The target is a bacterial RelE/ParE family toxin from a type II toxin-antitoxin system. Its site is a mostly helical surface beside a short strand, and the binder is an antibody Fv.

Target sequence: MRPIQKLELVLTDTAKSDLRAIGKFIAKDNPKAASDFMLELVNKLFSLAENGVTGPSRDHVRKNFRGFPYRNRCFYFWSIDNQMVVVRILDGHQDIASQDFPTTYS

Starting design: VH: QVQLKESGPGLVAPSQSLSITCTVSGFSLTSYDVHWVRQPPGKGLEWLGVILDDSSALYNSALMSRVSISKDNSKSQVFLKMKSLQTDDTAMYYCAREPYDSGAGSGTLDYWGQGTSVTVSS VL: QAVVTQESALTTSPGETVTLTCRSSTGAVASVYYANWVQEKPDHLFTGLIGGTSNRIPGVPARFSGSLIGDKAALTITGAQTEDEAIYFCALEFVFTYVFGGGTKLTVL

Computed backbone of the complex, before any changes:
Amino acid sequence: MRPIQKLELVLTDTAKSDLRAIGKFIAKDNPKAASDFMLELVNKLFSLAENGVTGPSRDHVRKNFRGFPYRNRCFYFWSIDNQMVVVRILDGHQDIASQDFPTTYS
Amino acid sequence: QVQLKESGPGLVAPSQSLSITCTVSGFSLTSYDVHWVRQPPGKGLEWLGVILDDSSALYNSALMSRVSISKDNSKSQVFLKMKSLQTDDTAMYYCAREPYDSGAGSGTLDYWGQGTSVTVSS
Amino acid sequence: QAVVTQESALTTSPGETVTLTCRSSTGAVASVYYANWVQEKPDHLFTGLIGGTSNRIPGVPARFSGSLIGDKAALTITGAQTEDEAIYFCALEFVFTYVFGGGTKLTVL
């Protein structure tokens, strides 16, 4: 069995803004559910970075670009230099082509 | 001129509830978030929760069964309520403002109230 | 929940440069958090200094700067003054929520 390639999780400003928007939307009706869901999303992201990631490649946009669907959201990230750089966290029904993705991070 | 001022009961008996009012001036509660922070005697700071510009709230998970935060935008007042107080809830209680920042993360708790002392004792 | 670690105390002299640091138990501060710095002076006088890791709050003297150094957030005071003697709290922000460090007592002699 080969060792799992661990990645350092990095959230861009845009990804953190997406998380704020998700949390704010849920908190209007249920503050506890918002807190629980935000924690669940972040824990899933740490798990993906720790244990390796799977998902459709988006190499036609940028090398090593990936999307991972989770709980009606999709994590969009680069895997580069031993880092999992999350650039967006979007509703799973949003059109990816209409979204701005940062070309720089860090 | 930005100001925040806390007003609370001073002394509360154990198992009773606490109500503190933060009255703000110099900014609109529809444009800024207001946080509640406490400092037990001789100890560091503990974040209690936030009321956001859109009136949603988020709480410290360790305390959220006992804490409620609300506001009245027209009166420029933010309210902290805590139930089931114990002696270890004795602290200075502060409200503090955070500027809204939709994506850059540039805000902090820039302006703080003077704090109000709450002692929980029989 | 993250544990935020700061030096308990530092001593400097007027005119010297001093750097306070802030570390998270969950890993590199820059990976997930925005780091913030708050000053406490006597009589419970709290003021914000730095938000978003490096953004100086308007009205804060230019000698205060925020940065990242390795896996830590840093508050640097370039040319410390006697009135900078205070307690400095690091506060890590994640999605509207804050976790405070224990504070660093800075003595300026």

The site mixes basic residues (K16, R20, K24, K28), acidic ones (E8, D13) and a hydrophobic patch (L19, M38, V42, F46). Binder residues carry HC for heavy chain or LC for light chain, numbered sequentially along each chain; all others are the target's. Every structure and outcome here comes from computed prediction, not from measurement.

## Design 1

What happens when HC Y59→K and LC Y33→F enter the starting design?

Computed binding goes down. The HC tyrosine rests against P31, whereas lysine finds no lasting partner. The lost ring packing may outweigh a new backbone hydrogen bond from LC F33 to K16, though the two effects are not separated. The start remains the working design.

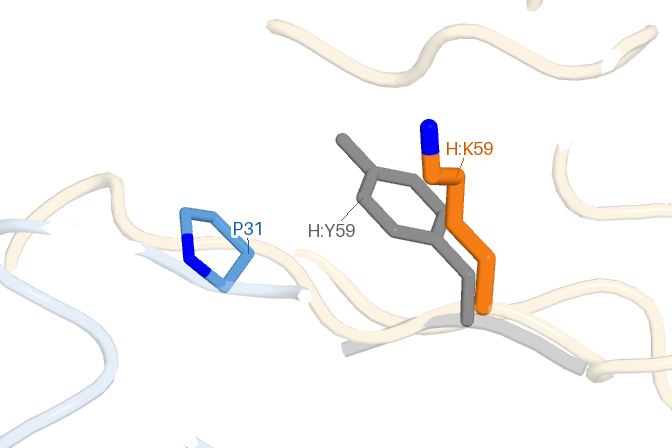
HC Y59→K beside P31, with the old side chain gray, the new one orange and target residues blue. The close-ups each come from a single predicted structure, whose polar contacts are dashed; the description keeps to bonds found in a majority of the models.

## Design 2

How does HC A104→L, in CDR-H3, affect the prediction?

The design ranks about the same and is not kept. Leucine packs against D13, which alanine only grazes, but a nonpolar group probably gains little beside a carboxylate.

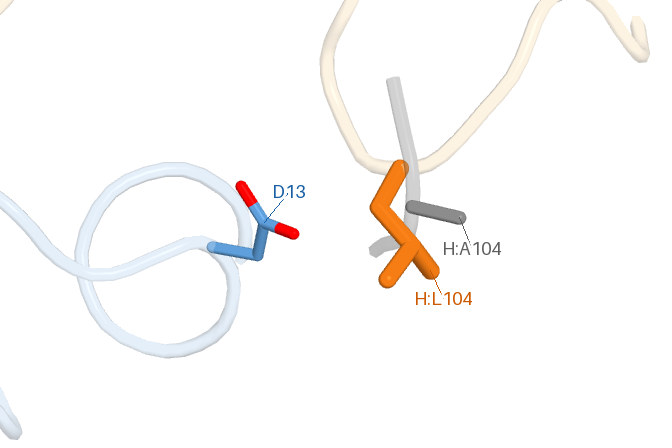
HC A104→L next to D13.

## Design 3

What does HC S56→K do in CDR-H2?

It is predicted to weaken binding greatly. Serine fits against A27 and K28, where a long, positive side chain could be crowded or repelled. That remains a guess, because the mutant complex cannot be modelled reliably.

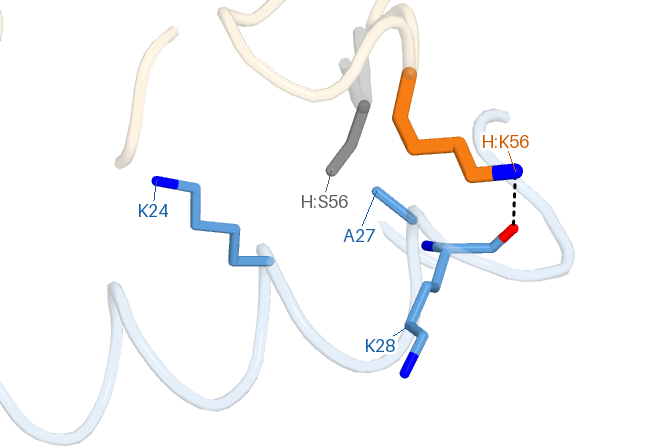
HC S56→K with K24, A27 and K28.

## Design 4

How do two acidic mutations, HC S56→D and HC A104→E, fare?

The design ranks far worse, again without a trustworthy structure. Glutamate might repel D13. With both charges now faring badly at HC 56, limited room near A27 is also a plausible cause.

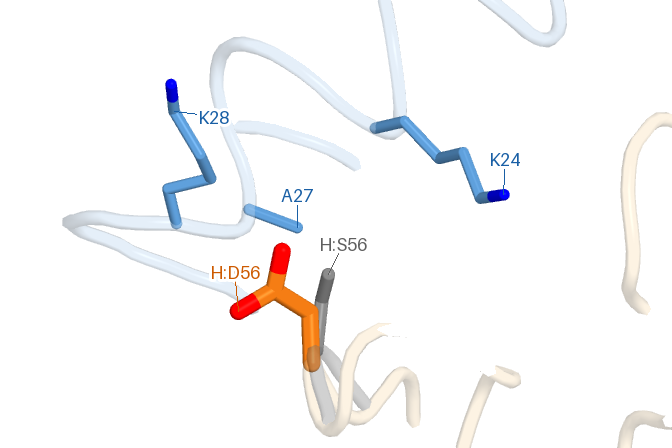
HC S56→D with K24, A27 and K28.

## Design 5

What follows from pairing HC D53→S with LC F96→H?

Predicted affinity is lower. Serine gives up the aspartate's salt bridge to K24, and histidine keeps the phenylalanine's contact with R20 but not with K24. HC D54 also leaves K24, so neglect of this lysine is a likely explanation.

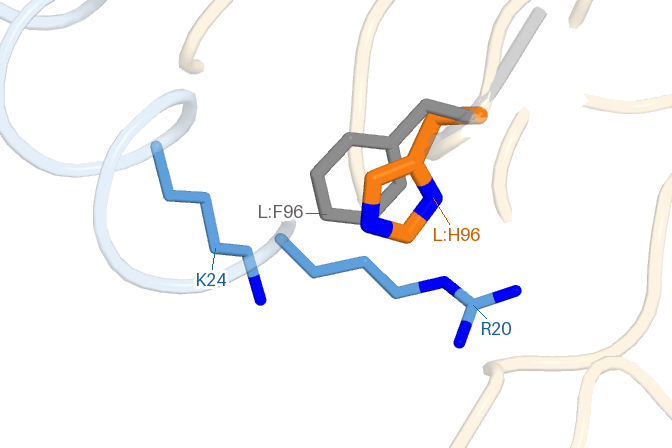
LC F96→H beside R20 and K24.

## Design 6

Where does LC Y34→R, in CDR-L1, leave the design?

It is expected to be a weaker binder. Tyrosine hydrogen-bonds to D13 and lies against K16. Arginine could in principle pair with D13, but in the model it only brushes the like-charged K16.

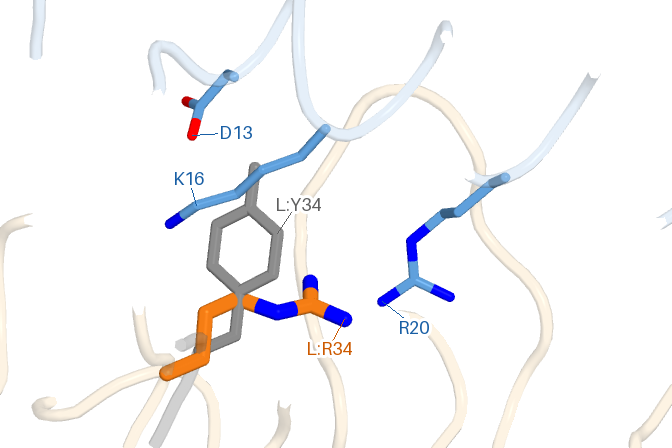
LC Y34→R among D13, K16 and R20.

## Design 7

Does the extra methylene of HC D53→E matter?

Computed binding goes up, and this becomes the working design. Both acids form a salt bridge with K24. Glutamate's reach may allow a more comfortable geometry, but the contacts do not explain the gain.

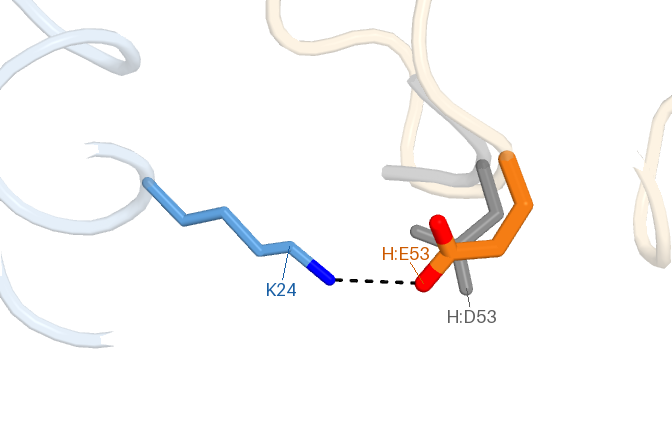
HC D53→E next to K24.

## Design 8

What is the effect of HC L58→V together with LC Y34→F?

Predicted affinity is much lower. Leucine packs against A27 and A34, while the shorter valine only skims A27 and S35, and HC Y59 loses its backbone hydrogen bond to S35. Phenylalanine still meets D13 and K16 but lacks the hydroxyl that bonds to D13. Either mutation could be responsible, and new contacts with R20, G23 and K24 do not compensate.

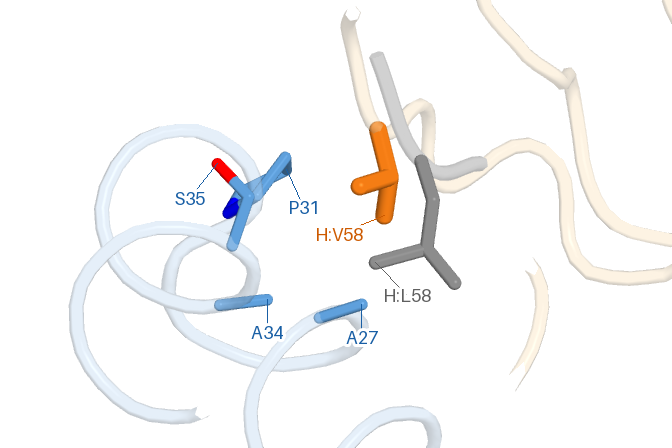
HC L58→V with A27, P31, A34 and S35.

## Design 9

What does a hydroxyl do when added through LC F96→Y?

Computed binding is essentially unchanged, so phenylalanine stays. Both rings lie against R20 and K24, suggesting that the aromatic surface is what counts here.

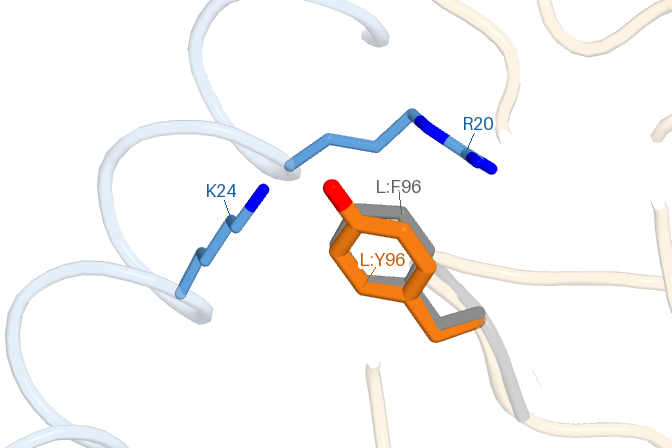
LC F96→Y beside R20 and K24.

## Design 10

How does the design respond to HC D54→N?

It ranks about level, and aspartate is retained. In the working design HC D54 forms a salt bridge with K24, which asparagine replaces with simple packing. A second charge may be dispensable because HC E53 already pairs with that lysine.

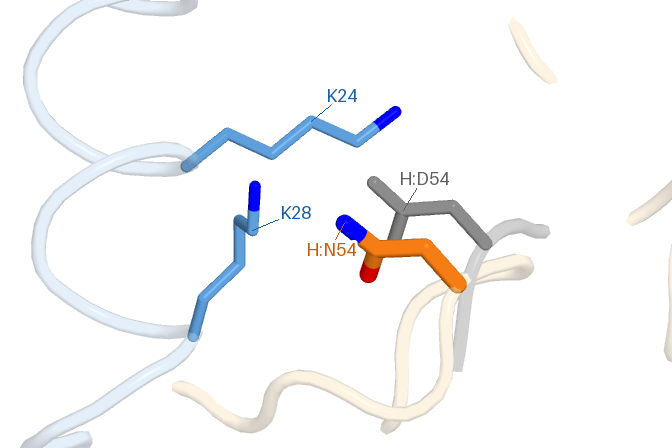
HC D54→N near K24 and K28.

## Design 11

What comes of HC D54→Y combined with LC S31→D?

The design ranks far worse, and the antibody docks differently. Tyrosine trades the K24 salt bridge for packing along R20, G23, K24, A27 and M38. The LC serine's hydrogen bonds to the backbones of L9 and L11 disappear, with aspartate touching Q83 instead. Losing that hold on the strand may matter, but the rearrangement obscures the cause.

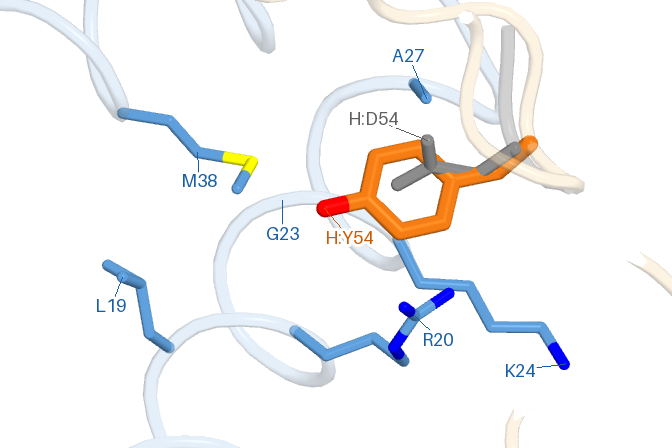
HC D54→Y near R20, G23, K24, A27 and M38, with the old binder laid onto the new pose.

## Design 12

How do LC S31→N and LC F94→M perform together?

They are predicted to strengthen binding, and both join the working design. Asparagine keeps the backbone pairing with L11, exchanges the L9 hydrogen bond for one to E8, and packs against E8 and V10. Methionine touches V42 but loses phenylalanine's contacts with L19 and M38. A closer fit to the strand seems the likelier source of the gain, though neither mutation is tested alone.

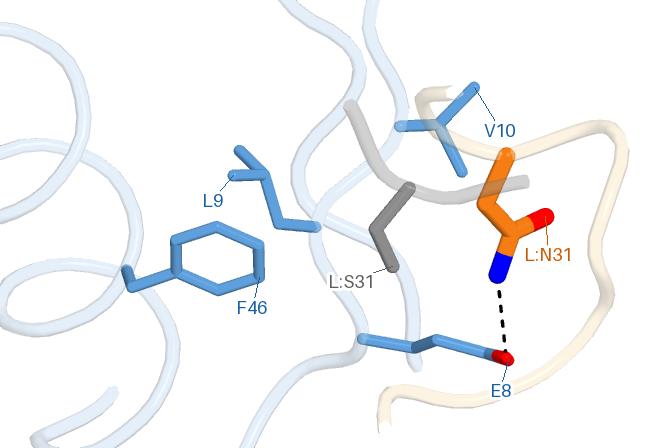
LC S31→N with E8, L9, V10 and F46.

## Design 13

What happens if HC E53→D now restores the original residue?

Predicted affinity hardly moves, and glutamate stays. The salt bridge with K24 persists either way, so glutamate's earlier advantage may depend on the surrounding sequence. Charge looks more important than length.

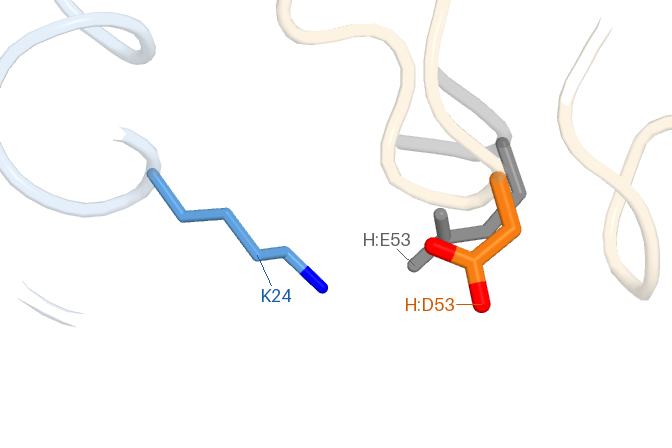
HC E53→D next to K24.

## Design 14

What do two leucines in CDR-L1, LC A28→L and LC Y33→L, bring?

Computed binding drops sharply. LC 28 goes from grazing E8 to packing against F46, while LC 33 remains at the fringe of K16. Elsewhere, HC Y59 and HC M64 lose contacts with K32, and LC N31 stops packing against E8. These losses hint at a shift across the interface.

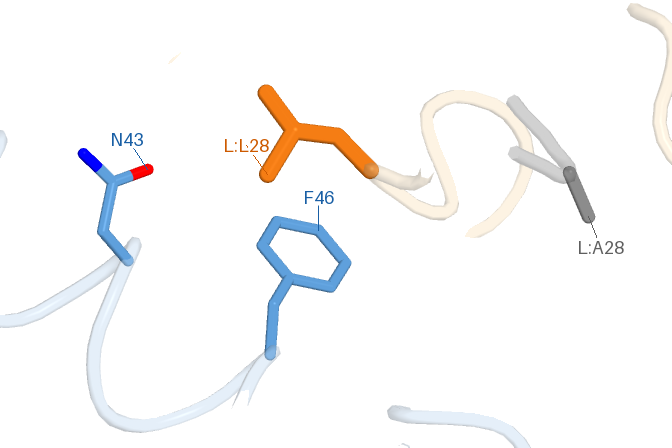
LC A28→L near N43 and F46, with the old binder laid onto the new pose.

## Design 15

How does HC S56→G with HC S102→Q compare?

This is expected to be a stronger binder and becomes the working design. Glycine touches A27 less than serine does, but neighboring HC A57 gains a backbone-to-backbone hydrogen bond with it. Removing the side chain may let the loop settle closer. Glutamine just reaches R20, where serine has no stable contact, and could also contribute.

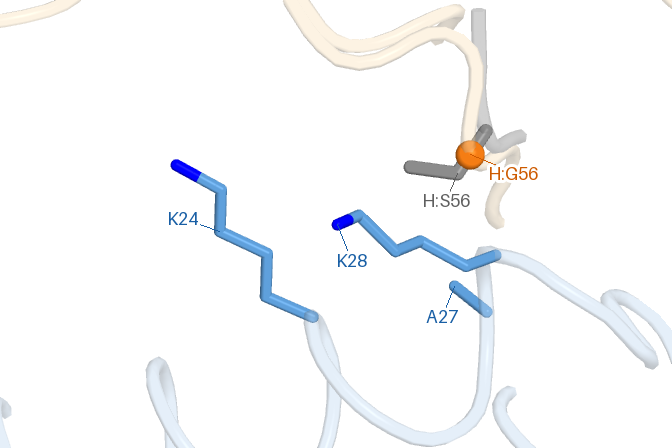
HC S56→G with K24, A27 and K28.

## Design 16

What results from the hydrophobic swaps HC L58→I and LC F96→L?

The design ranks worse. Isoleucine keeps A27 but loses A34, perhaps because it branches closer to the backbone. The LC leucine still meets R20 and K24, but has no aromatic face to offer their positive charges. HC D54 also loses its packing against K24.

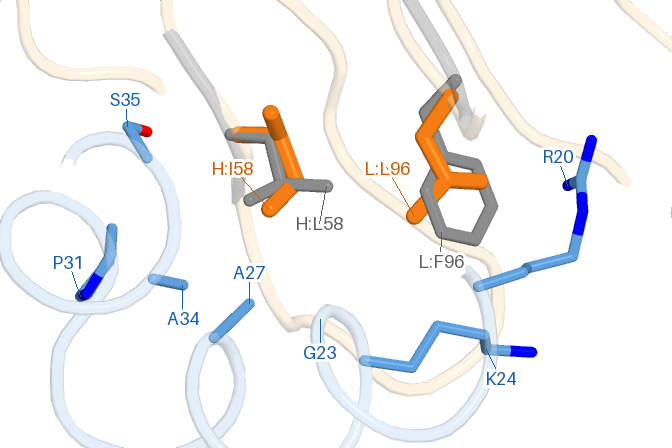
HC L58→I and LC F96→L with R20, K24, A27 and A34.

## Design 17

Which way do LC N31→L and LC Y33→W move the prediction?

They are predicted to weaken binding. Leucine preserves the L11 backbone pairing and lies against E8 and V10, but cannot hydrogen-bond to E8 as asparagine does. Tryptophan, like tyrosine, hardly reaches K16. Between them, LC V32 gains a backbone hydrogen bond to K16 but stops packing against L11. A looser hold on the strand may be the cost.

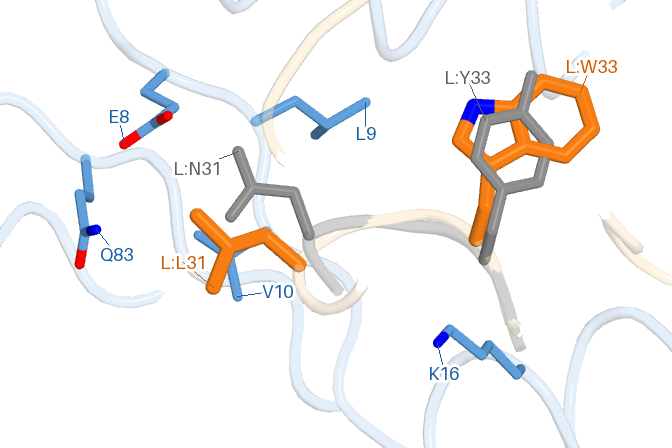
LC N31→L and LC Y33→W with E8, L9, V10 and K16.

## Design 18

What does HC L58→V do alongside LC F96→D?

Predicted affinity is lower. Valine again falls short of A34. Aspartate forms a salt bridge with R20 but abandons K24, and LC E93 loses its own bridge to R20, so the new ion pair seems merely to replace an existing one.

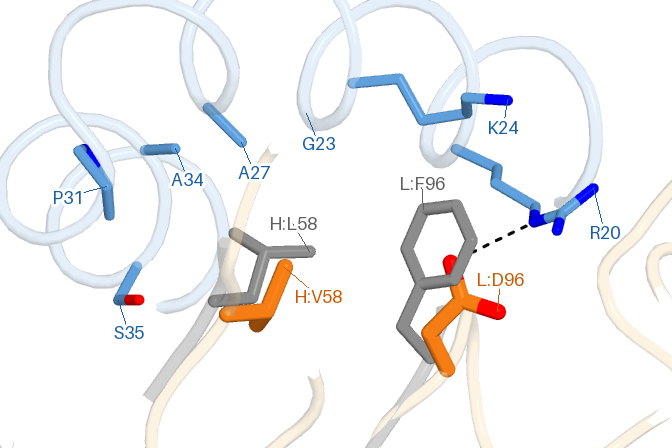
HC L58→V and LC F96→D with R20, K24, A27 and A34.

## What the target wants

The best design overall is design 15, which ranks far better than the start and has a confidently predicted interface. It carries HC D53→E, HC S56→G, HC S102→Q, LC S31→N and LC F94→M.

Final design: VH: QVQLKESGPGLVAPSQSLSITCTVSGFSLTSYDVHWVRQPPGKGLEWLGVILEDSGALYNSALMSRVSISKDNSKSQVFLKMKSLQTDDTAMYYCAREPYDQGAGSGTLDYWGQGTSVTVSS VL: QAVVTQESALTTSPGETVTLTCRSSTGAVANVYYANWVQEKPDHLFTGLIGGTSNRIPGVPARFSGSLIGDKAALTITGAQTEDEAIYFCALEMVFTYVFGGGTKLTVL

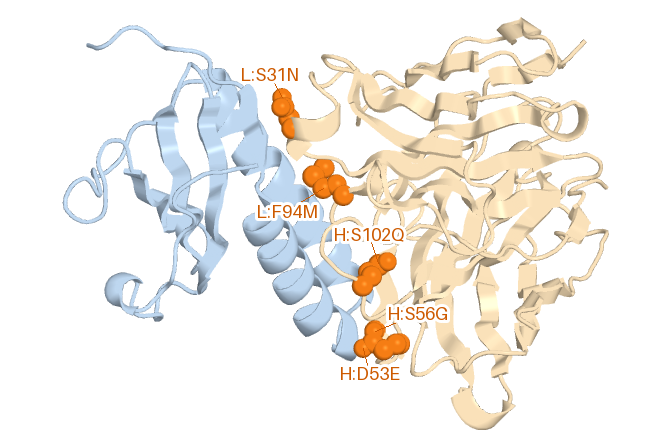
The final complex, with the target pale blue, the binder pale orange and side chains that differ from the start as orange spheres.

In the heavy chain, the predictions favor an acid at HC 53 to pair with K24, and a very small residue at HC 56, beside the backbone bond from HC A57 to A27. They also favor leucine at HC 58, spanning A27 and A34, and tyrosine at HC 59 against P31 and K32.

In the light chain, they favor a neutral hydrogen-bonding residue at LC 31 along the strand from E8 to L11, tyrosine at LC 34 for D13 and K16, and phenylalanine or tyrosine at LC 96 against R20 and K24. LC E93 pairs with R20, while the nonpolar LC V32, LC M94 and LC V95 cover F46, V42 and L19.

The predictions argue against charged residues at HC 56, β-branched ones at HC 58, and giving up the K24 salt bridge or the D13 hydrogen bond. Extra bulk at the edges brings no evident benefit. Several of these preferences rest on paired mutations and are correspondingly less certain.